The surface covered by this nanobody was a patch of strand, helix and loop on an AlpA family phage regulatory protein from Alphaproteobacteria, where lysines and arginines lay among small and hydrophobic residues. All structures and binding effects described here were predicted computationally, and none was measured.

Target sequence: MTQQTPITETAVLSDILNELRLQNSQRSDLWDSGDIAHFFKMSKSHVYGRILCKKDFPRPVVIPTTETGGAKRWYAKEVKDWVKKFRKVA

Starting nanobody: QVQLVESGGGLVQPGGSLRLSCAASGFTFSKLDMNWYRQVPGQGLEWVTSINIDGRTNYADSVKGRFTVSRDNPKSTVSLQMNSLKPEDTGVYYCMAEDIYYDDWVHWGQGTQVTVSS

Here is the predicted structure of the unmutated complex.
């Protein structure tokens, strides 16, 4: 008798975990480029080519990952505050 | 092996000039954005300037008009010309390379000391 429960449960759990990660990413203090892309509803390629290159876009922090290497992250609040600049009020 | 080596630091009087250089090896230099950061005593690590793969530059407000960044892709170098130096510019200056499409690819040099003092 072959047990099929792990495969089915894995697929459902994977979907739930992915949704929780997306929700947690939207609430976290630090974002990666995927989180920014999700926030703007754009592809990562679009975000890199059109958003991150802007002179006034918030600069990332760099988290050390090795002695001389690192990973870029953005404070979510700074990205959200940058967007507020484009809101027009009559 | 990826390496970034800064040079050109030293002691200079206020109002003086220095030119820093960063030699890069172990990766395709023309595909990377290059940056200068500094560790200023009492202020932590501070971004100074960037030069992207297209040669576009950006500067922190505190250095605009005084500092000029440039890159030489055939020689795999980035340079920082620092004019009208102030005591506040004292610190360790680090070269940093980043890939604009991969968040997790950032590399630092070991730094060069700049001291601006009478």
């Amino acid at each position: 008798m072959t047990q099929q429960t792990p495969i089915t449960e894995t697929a459902v759990l994977s979907d739930i975990l992915n949704e929780l990660r997306l929700q947690n990413s939207q609430r976290s203090d630090l974002w990666d480029s995927g989180d920014i892309a999700h926030f703007f509803k754009m592809s990562k390629s679009h975000v890199y080519g059109r958003i991150l290159c802007k002179k006034d876009f918030p600069r990332p922090v760099v988290i050390p990952t090795t002695e001389t290497g690192g990973a870029k992250r953005w404070y979510a609040k700074e990205v959200k505050d940058w967007v507020k600049k484009f809101r027009k009020v009559a | 092996q990826v390496q970034l080596v800064e040079s050109g630091g030293g002691l200079v009087q206020p109002g003086g000039s220095l030119r820093l250089s960063c030699a890069a090896s172990g990766f395709t230099f023309s595909k990377l954005d290059m940056n200068w950061y500094r560790q200023v005593p009492g202020q932590g690590l501070e971004w100074v300037t960037s030069i992207n793969i297209d040669g576009r530059t950006n500067y922190a407000d505190s250095v605009k008009g005084r500092f000029t960044v440039s890159r030489d892709n055939p020689k795999s170098t980035v340079s920082l010309q620092m004019n009208s130096l102030k005591p506040e510019d004292t610190g360790v200056y680090y070269c940093m390379a980043e890939d604009i499409y991969y968040d997790d690819w950032v590399h630092w040099g070991q730094g060069t000391q700049v001291t601006v003092s009478s």

Residues are numbered sequentially along each chain, without an antibody numbering scheme. Every swap was made in the binder, on the best design so far, called the template.

The first variant had tyrosine in place of Asn58, a CDR2 residue that lay against the target's Lys55 and hydrogen-bonded to its backbone. The swap was expected to reduce affinity. No reliable binding arrangement emerged, perhaps because the ring could not reproduce the small amide's bond.

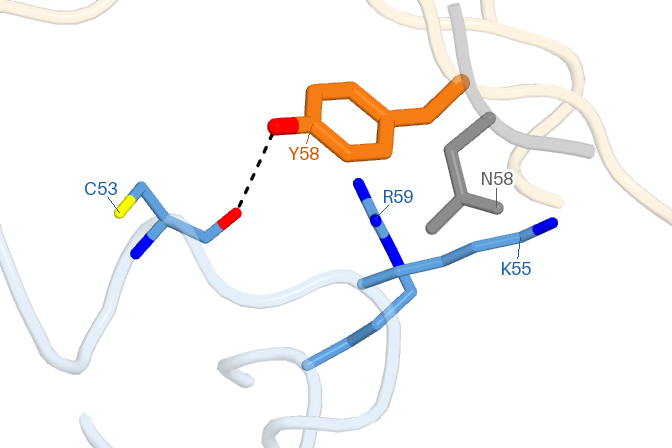
Tyrosine in place of Asn58 near the target's Cys53, Lys55 and Arg59, with the old side chain gray, the new one orange and target residues blue. Here and below, any dashes link polar atoms that lie close in one sampled model; some don't hold up in repeat predictions, and the text doesn't count them.

In CDR3, proline in place of Asp103 came with lysine in place of Asp104. Asp103 had hydrogen-bonded to the target's Ser33, Tyr48 and Lys72 backbone, while Asp104 had touched its Ala71 and formed a salt bridge with Arg73. Affinity was expected to fall sharply, and the pose became uncertain. Proline lacks a backbone NH and lysine would face a like charge, so either could have contributed.

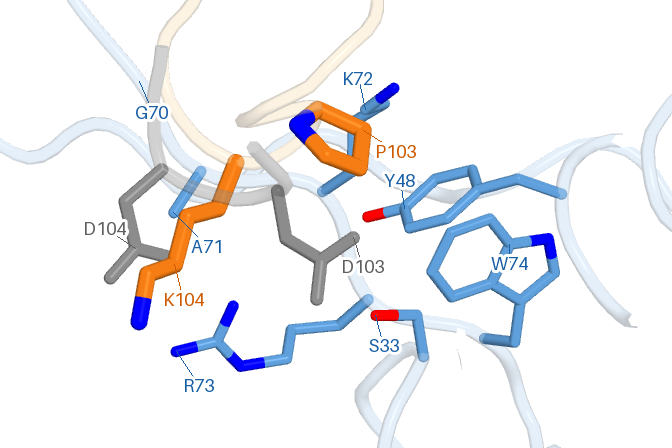
Proline at 103 and lysine at 104, overlaid on the template's pose beside the target's Ser33, Tyr48, Lys72 and Arg73.

Asparagine in place of Glu98 and tyrosine in place of Asp99 altered two CDR3 partners of the target's Lys72, held by a salt bridge and a backbone hydrogen bond respectively. Together they were expected to reduce affinity. The model gave no dependable pose, plausibly because two acids had vanished near a lysine.

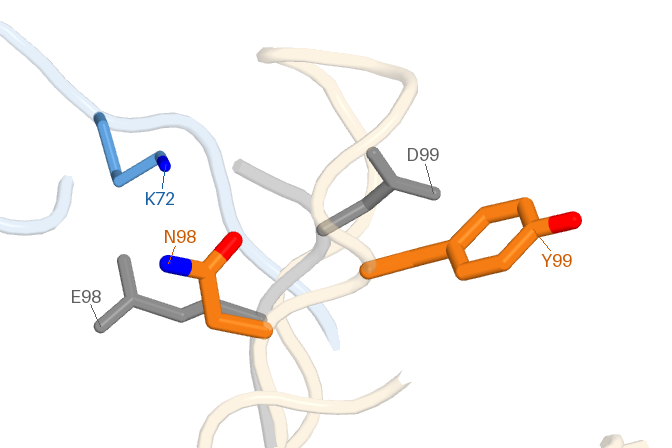
Asparagine at 98 and tyrosine at 99, overlaid on the template's pose near the target's Lys72.

Another variant combined glutamate in place of Asp54, which had no stable target contact in CDR2, with isoleucine in place of Val106. This CDR3 valine nestled against the target's Val62, Gly70 and Lys72, bonding backbone to backbone with Gly70. Reduced affinity was expected, and the placement was unresolved. Crowding at 106 was possible, though the swaps were not separated.

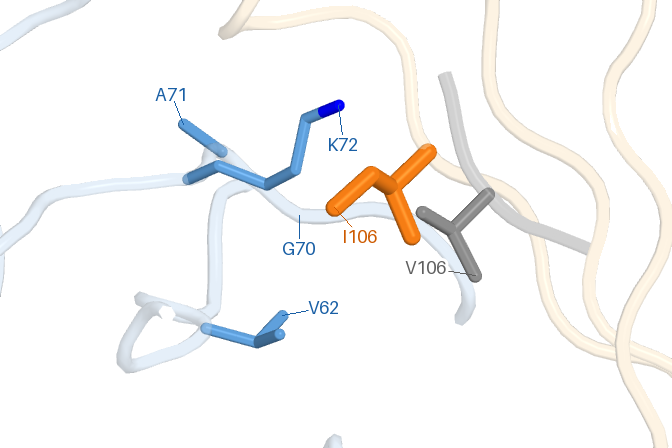
Isoleucine in place of Val106 beside the target's Val62, Gly70, Ala71 and Lys72.

Leucine in place of Val106 changed that same contact alone. It too was expected to reduce affinity, leaving no trustworthy pose. Since leucine is also hydrophobic, size or branching probably mattered.

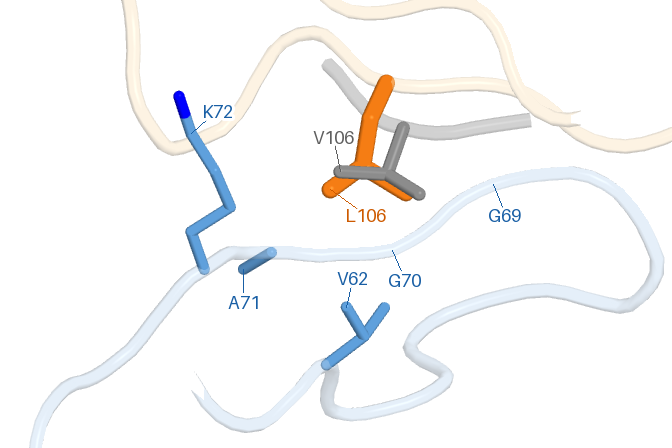
Leucine in place of Val106 beside the target's Val62, Gly70 and Lys72.

Tyrosine in place of Asp103 and glutamine in place of Val106 changed both residues that paired with the target's backbone at Lys72 and Gly70. The expected reduction in affinity was large. New contacts could not be assigned, but a ring at a polar site and an amide at a hydrophobic one both seemed poor matches.

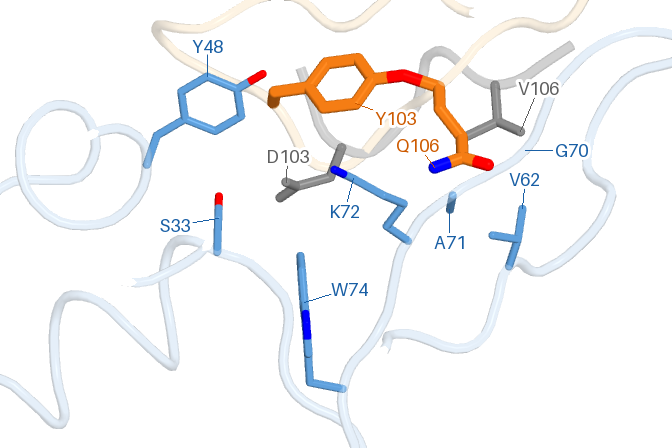
Tyrosine at 103 and glutamine at 106 near the target's Ser33, Tyr48, Val62 and Gly70.

Glutamate in place of Thr57 in CDR2 accompanied valine in place of Ile100 in CDR3. The old residues only grazed the target's Lys55 and Tyr48, respectively. Affinity was expected to remain about the same, and the template stayed. Val100 still brushed Tyr48, Glu57 found no steady partner, and the binder's Asn58 stopped packing against Lys55. Both swapped positions appeared peripheral.

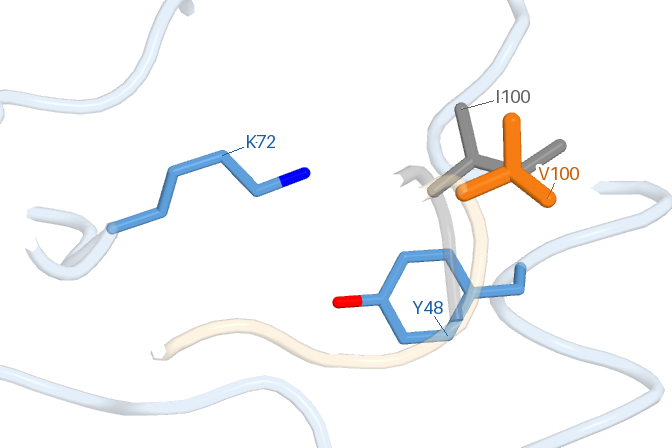
Valine in place of Ile100 near the target's Tyr48 and Lys72.

Glutamate in place of Asp103, the partner of the target's Ser33 and Tyr48, was paired with proline in place of Val106, the partner of its Val62 and Gly70. This was expected to reduce affinity greatly. No clear pose remained, possibly because proline could not donate a backbone hydrogen bond to Gly70.

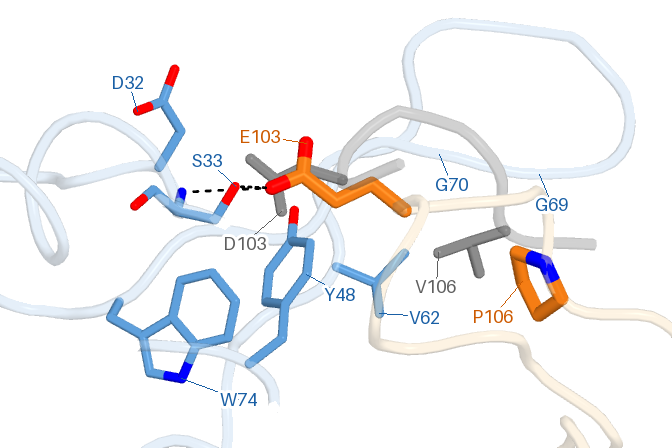
Glutamate at 103 and proline at 106 near the target's Ser33, Tyr48, Val62 and Gly70.

Glutamate in place of Asp103 then appeared with aspartate in place of Tyr102, which had lightly touched the target's Tyr48 and Lys72. The pair was expected to enhance affinity and became the template. Glu103 kept the old hydrogen bonds, added a backbone one with Tyr48, and packed against the target's Lys72 and Trp74, though it remained near the like-charged Asp32. Asp102 only skimmed Tyr48, and the binder's Asp99 lost its bond to Lys72. Glutamate's reach may have helped, but neither swap was isolated. The result also pointed to proline as the previous variant's problem.

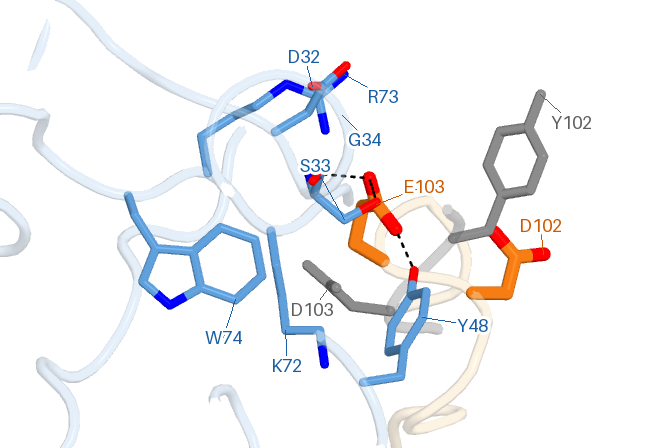
Aspartate at 102 and glutamate at 103 near the target's Asp32, Ser33, Tyr48, Lys72 and Trp74.

Tryptophan in place of Asp99, now only brushing the target's Lys72, came with glycine in place of Asp104, the partner of its Arg73. A steep drop in affinity was expected, with no settled pose. Losing the salt bridge was one likely cause, alongside added bulk and a looser backbone.

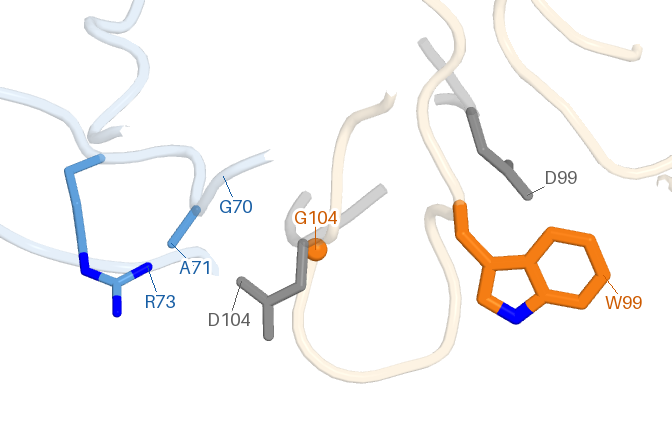
Tryptophan at 99 and glycine at 104 near the target's Gly70, Ala71 and Arg73.

Isoleucine in place of Glu98 and leucine in place of Val106 changed two residues resting on the target's Lys72. They were expected to reduce affinity severely, and the binder could not be placed reliably. Removing the salt bridge probably compounded the cost already predicted for leucine alone.

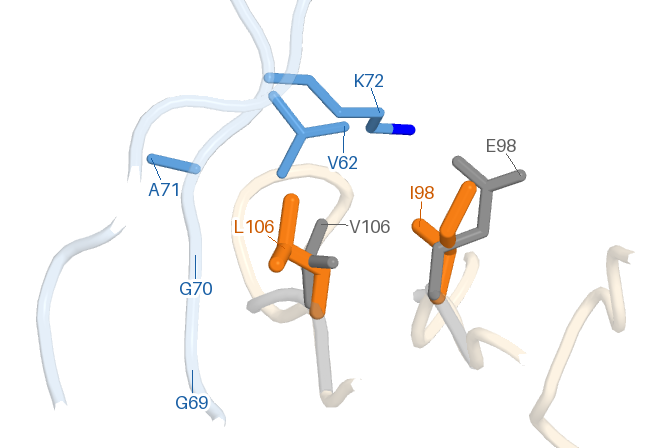
Isoleucine at 98 and leucine at 106, overlaid on the template's pose near the target's Val62, Gly70 and Lys72.

Two CDR3 aromatics changed together, with leucine in place of Tyr101, which lay against the target's Tyr48, and leucine in place of Trp105, which grazed its Gly70. Affinity was expected to be much reduced. Yet both contacts persisted, and Leu101 added a backbone hydrogen bond to Tyr48. The contacts did not explain the loss, though the rings may have supported the loop's shape.

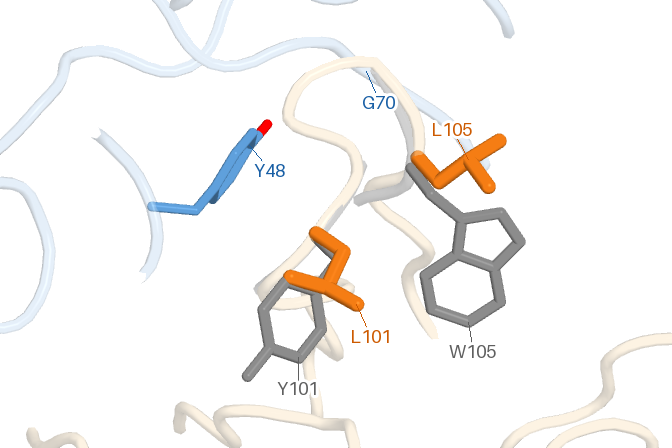
Leucines at 101 and 105 beside the target's Tyr48 and Gly70.

Asparagine in place of Ser50, a CDR2 residue just reaching the target's Arg59, accompanied phenylalanine in place of Val106 by its Val62 and Gly70. The variant was expected to reduce affinity substantially. Its pose was indeterminate, consistent with limited room at 106, although the asparagine may have contributed.

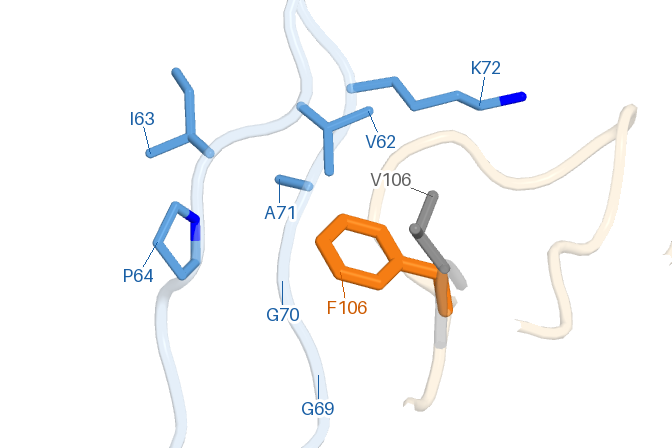
Phenylalanine in place of Val106 near the target's Val62, Pro64, Gly70 and Lys72.

Tyrosine in place of Asn35, which had no lasting target contact in CDR1, joined leucine in place of Glu98, the salt-bridge partner of the target's Lys72. Again a major reduction in affinity was expected, without a credible pose. Leucine could not pair with the lysine's charge, and tyrosine may have crowded the loop.

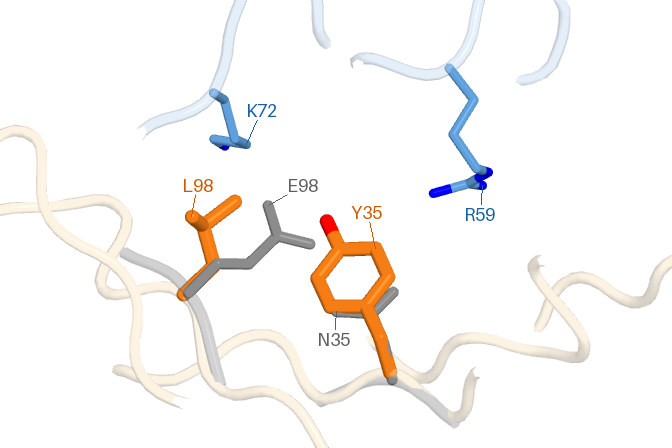
Tyrosine at 35 and leucine at 98, overlaid on the template's pose near the target's Arg59 and Lys72.

Asparagine in place of Glu103 singled out the residue spanning the target's Ser33, Tyr48, Lys72 and Trp74. This alone was expected to reduce affinity drastically. The pose became unreliable. Because the similarly sized aspartate had been accommodated, losing the carboxylate seemed more important than losing length.

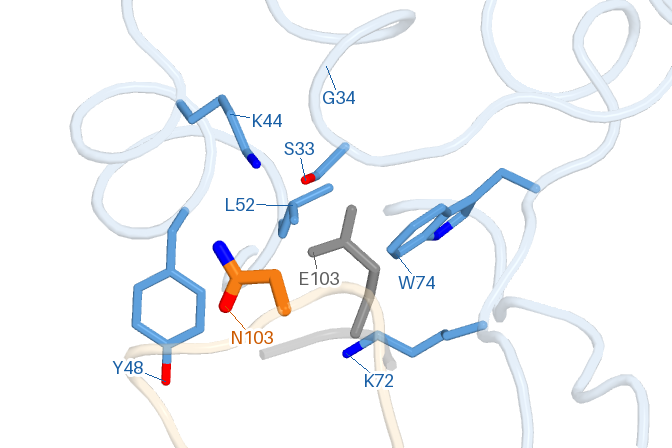
Asparagine in place of Glu103 near the target's Ser33, Tyr48, Lys72 and Trp74.

Proline in place of Ile100 changed a residue that scarcely met the target's Tyr48. Enhanced affinity was expected, and this became the template. The contact remained marginal and did not explain the gain. Proline may have stiffened CDR3 in a suitable shape.

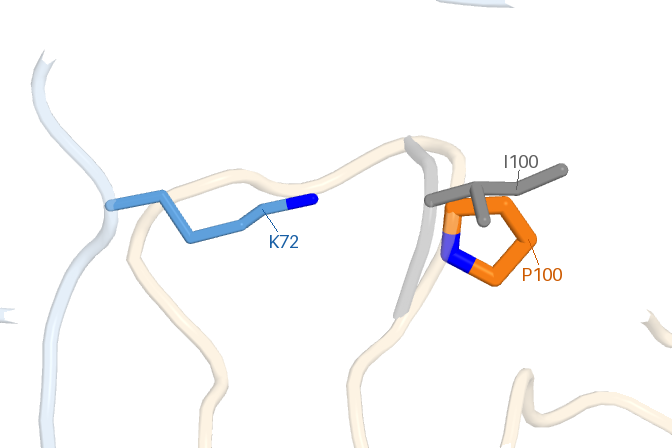
Proline in place of Ile100 near the target's Lys72.

Histidine in place of Glu98 and serine in place of Asp102 replaced the salt-bridge partner of the target's Lys72 and a faint contact with its Tyr48. Affinity was expected to drop heavily. No convincing pose was found, plausibly because two negative charges had been removed opposite a basic surface.

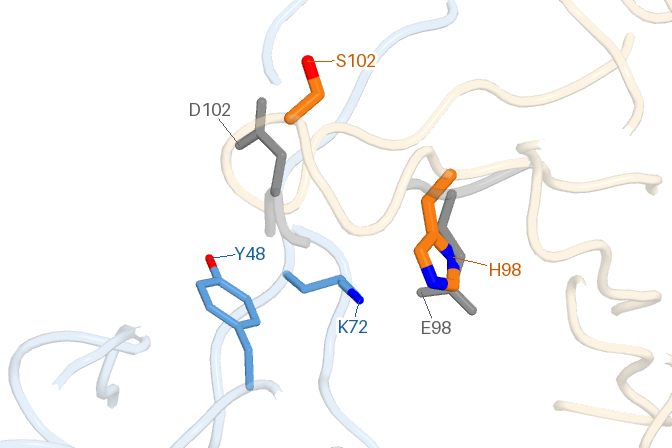
Histidine at 98 and serine at 102, overlaid on the template's pose near the target's Tyr48 and Lys72.

Asparagine in place of Asp54, which lacked a steady target contact, came with aspartate in place of Glu98, opposite the target's Lys72. These swaps were expected to enhance affinity and were kept. Asp98 preserved the salt bridge and packing, Asn54 still had no regular partner, and the binder's Val106 gained contact with the target's Ala71. The shorter acid may have let the loop sit closer, although credit could not be divided.

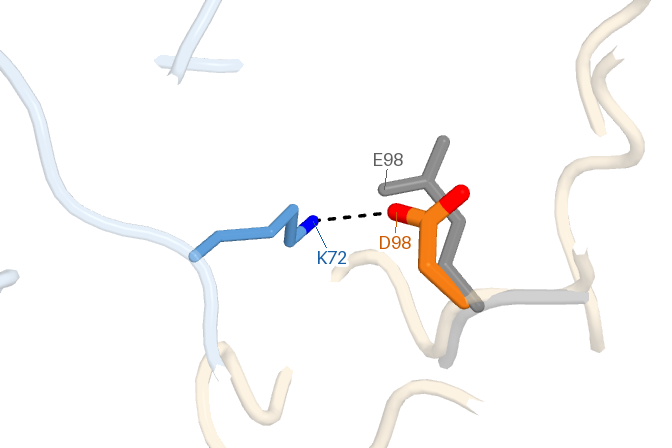
Aspartate in place of Glu98 beside the target's Lys72.

That variant was the best overall, carrying Asn54, Asp98, Pro100, Asp102 and Glu103. Its predicted affinity was far greater than the starting design's, and its interface was modelled with moderate confidence.

Final nanobody: QVQLVESGGGLVQPGGSLRLSCAASGFTFSKLDMNWYRQVPGQGLEWVTSININGRTNYADSVKGRFTVSRDNPKSTVSLQMNSLKPEDTGVYYCMADDPYDEDWVHWGQGTQVTVSS

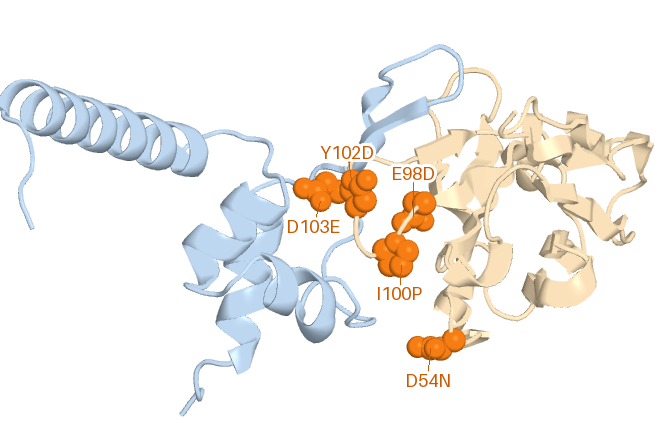
The final complex, with the target pale blue, the binder pale orange and side chains that differ from the start as orange spheres.

The predictions favored an acidic CDR3 laid along the target's strand from Gly70 to Arg73. They preferred an acid at binder position 98 for Lys72, aspartate at 104 for Arg73, and an acid at 103, glutamate in the best design, to hydrogen-bond with Ser33 and Tyr48. Position 106 favored valine, small enough to fit against the target's Val62 while pairing with Gly70, and position 100 favored proline.

Around this core, the binder's Tyr101 met Tyr48, Asn58 met Lys55, and Arg56 bonded to the Cys53 backbone. Its framework residues Trp47 and Trp108, never varied, covered the target's Arg59 and its Val62 and Thr68, respectively. The predictions argued against removing the acids at 98, 103 or 104, putting larger residues or proline at 106, placing tyrosine at 58, or replacing the aromatics at 101 and 105 together, though many of these changes were seen only in pairs.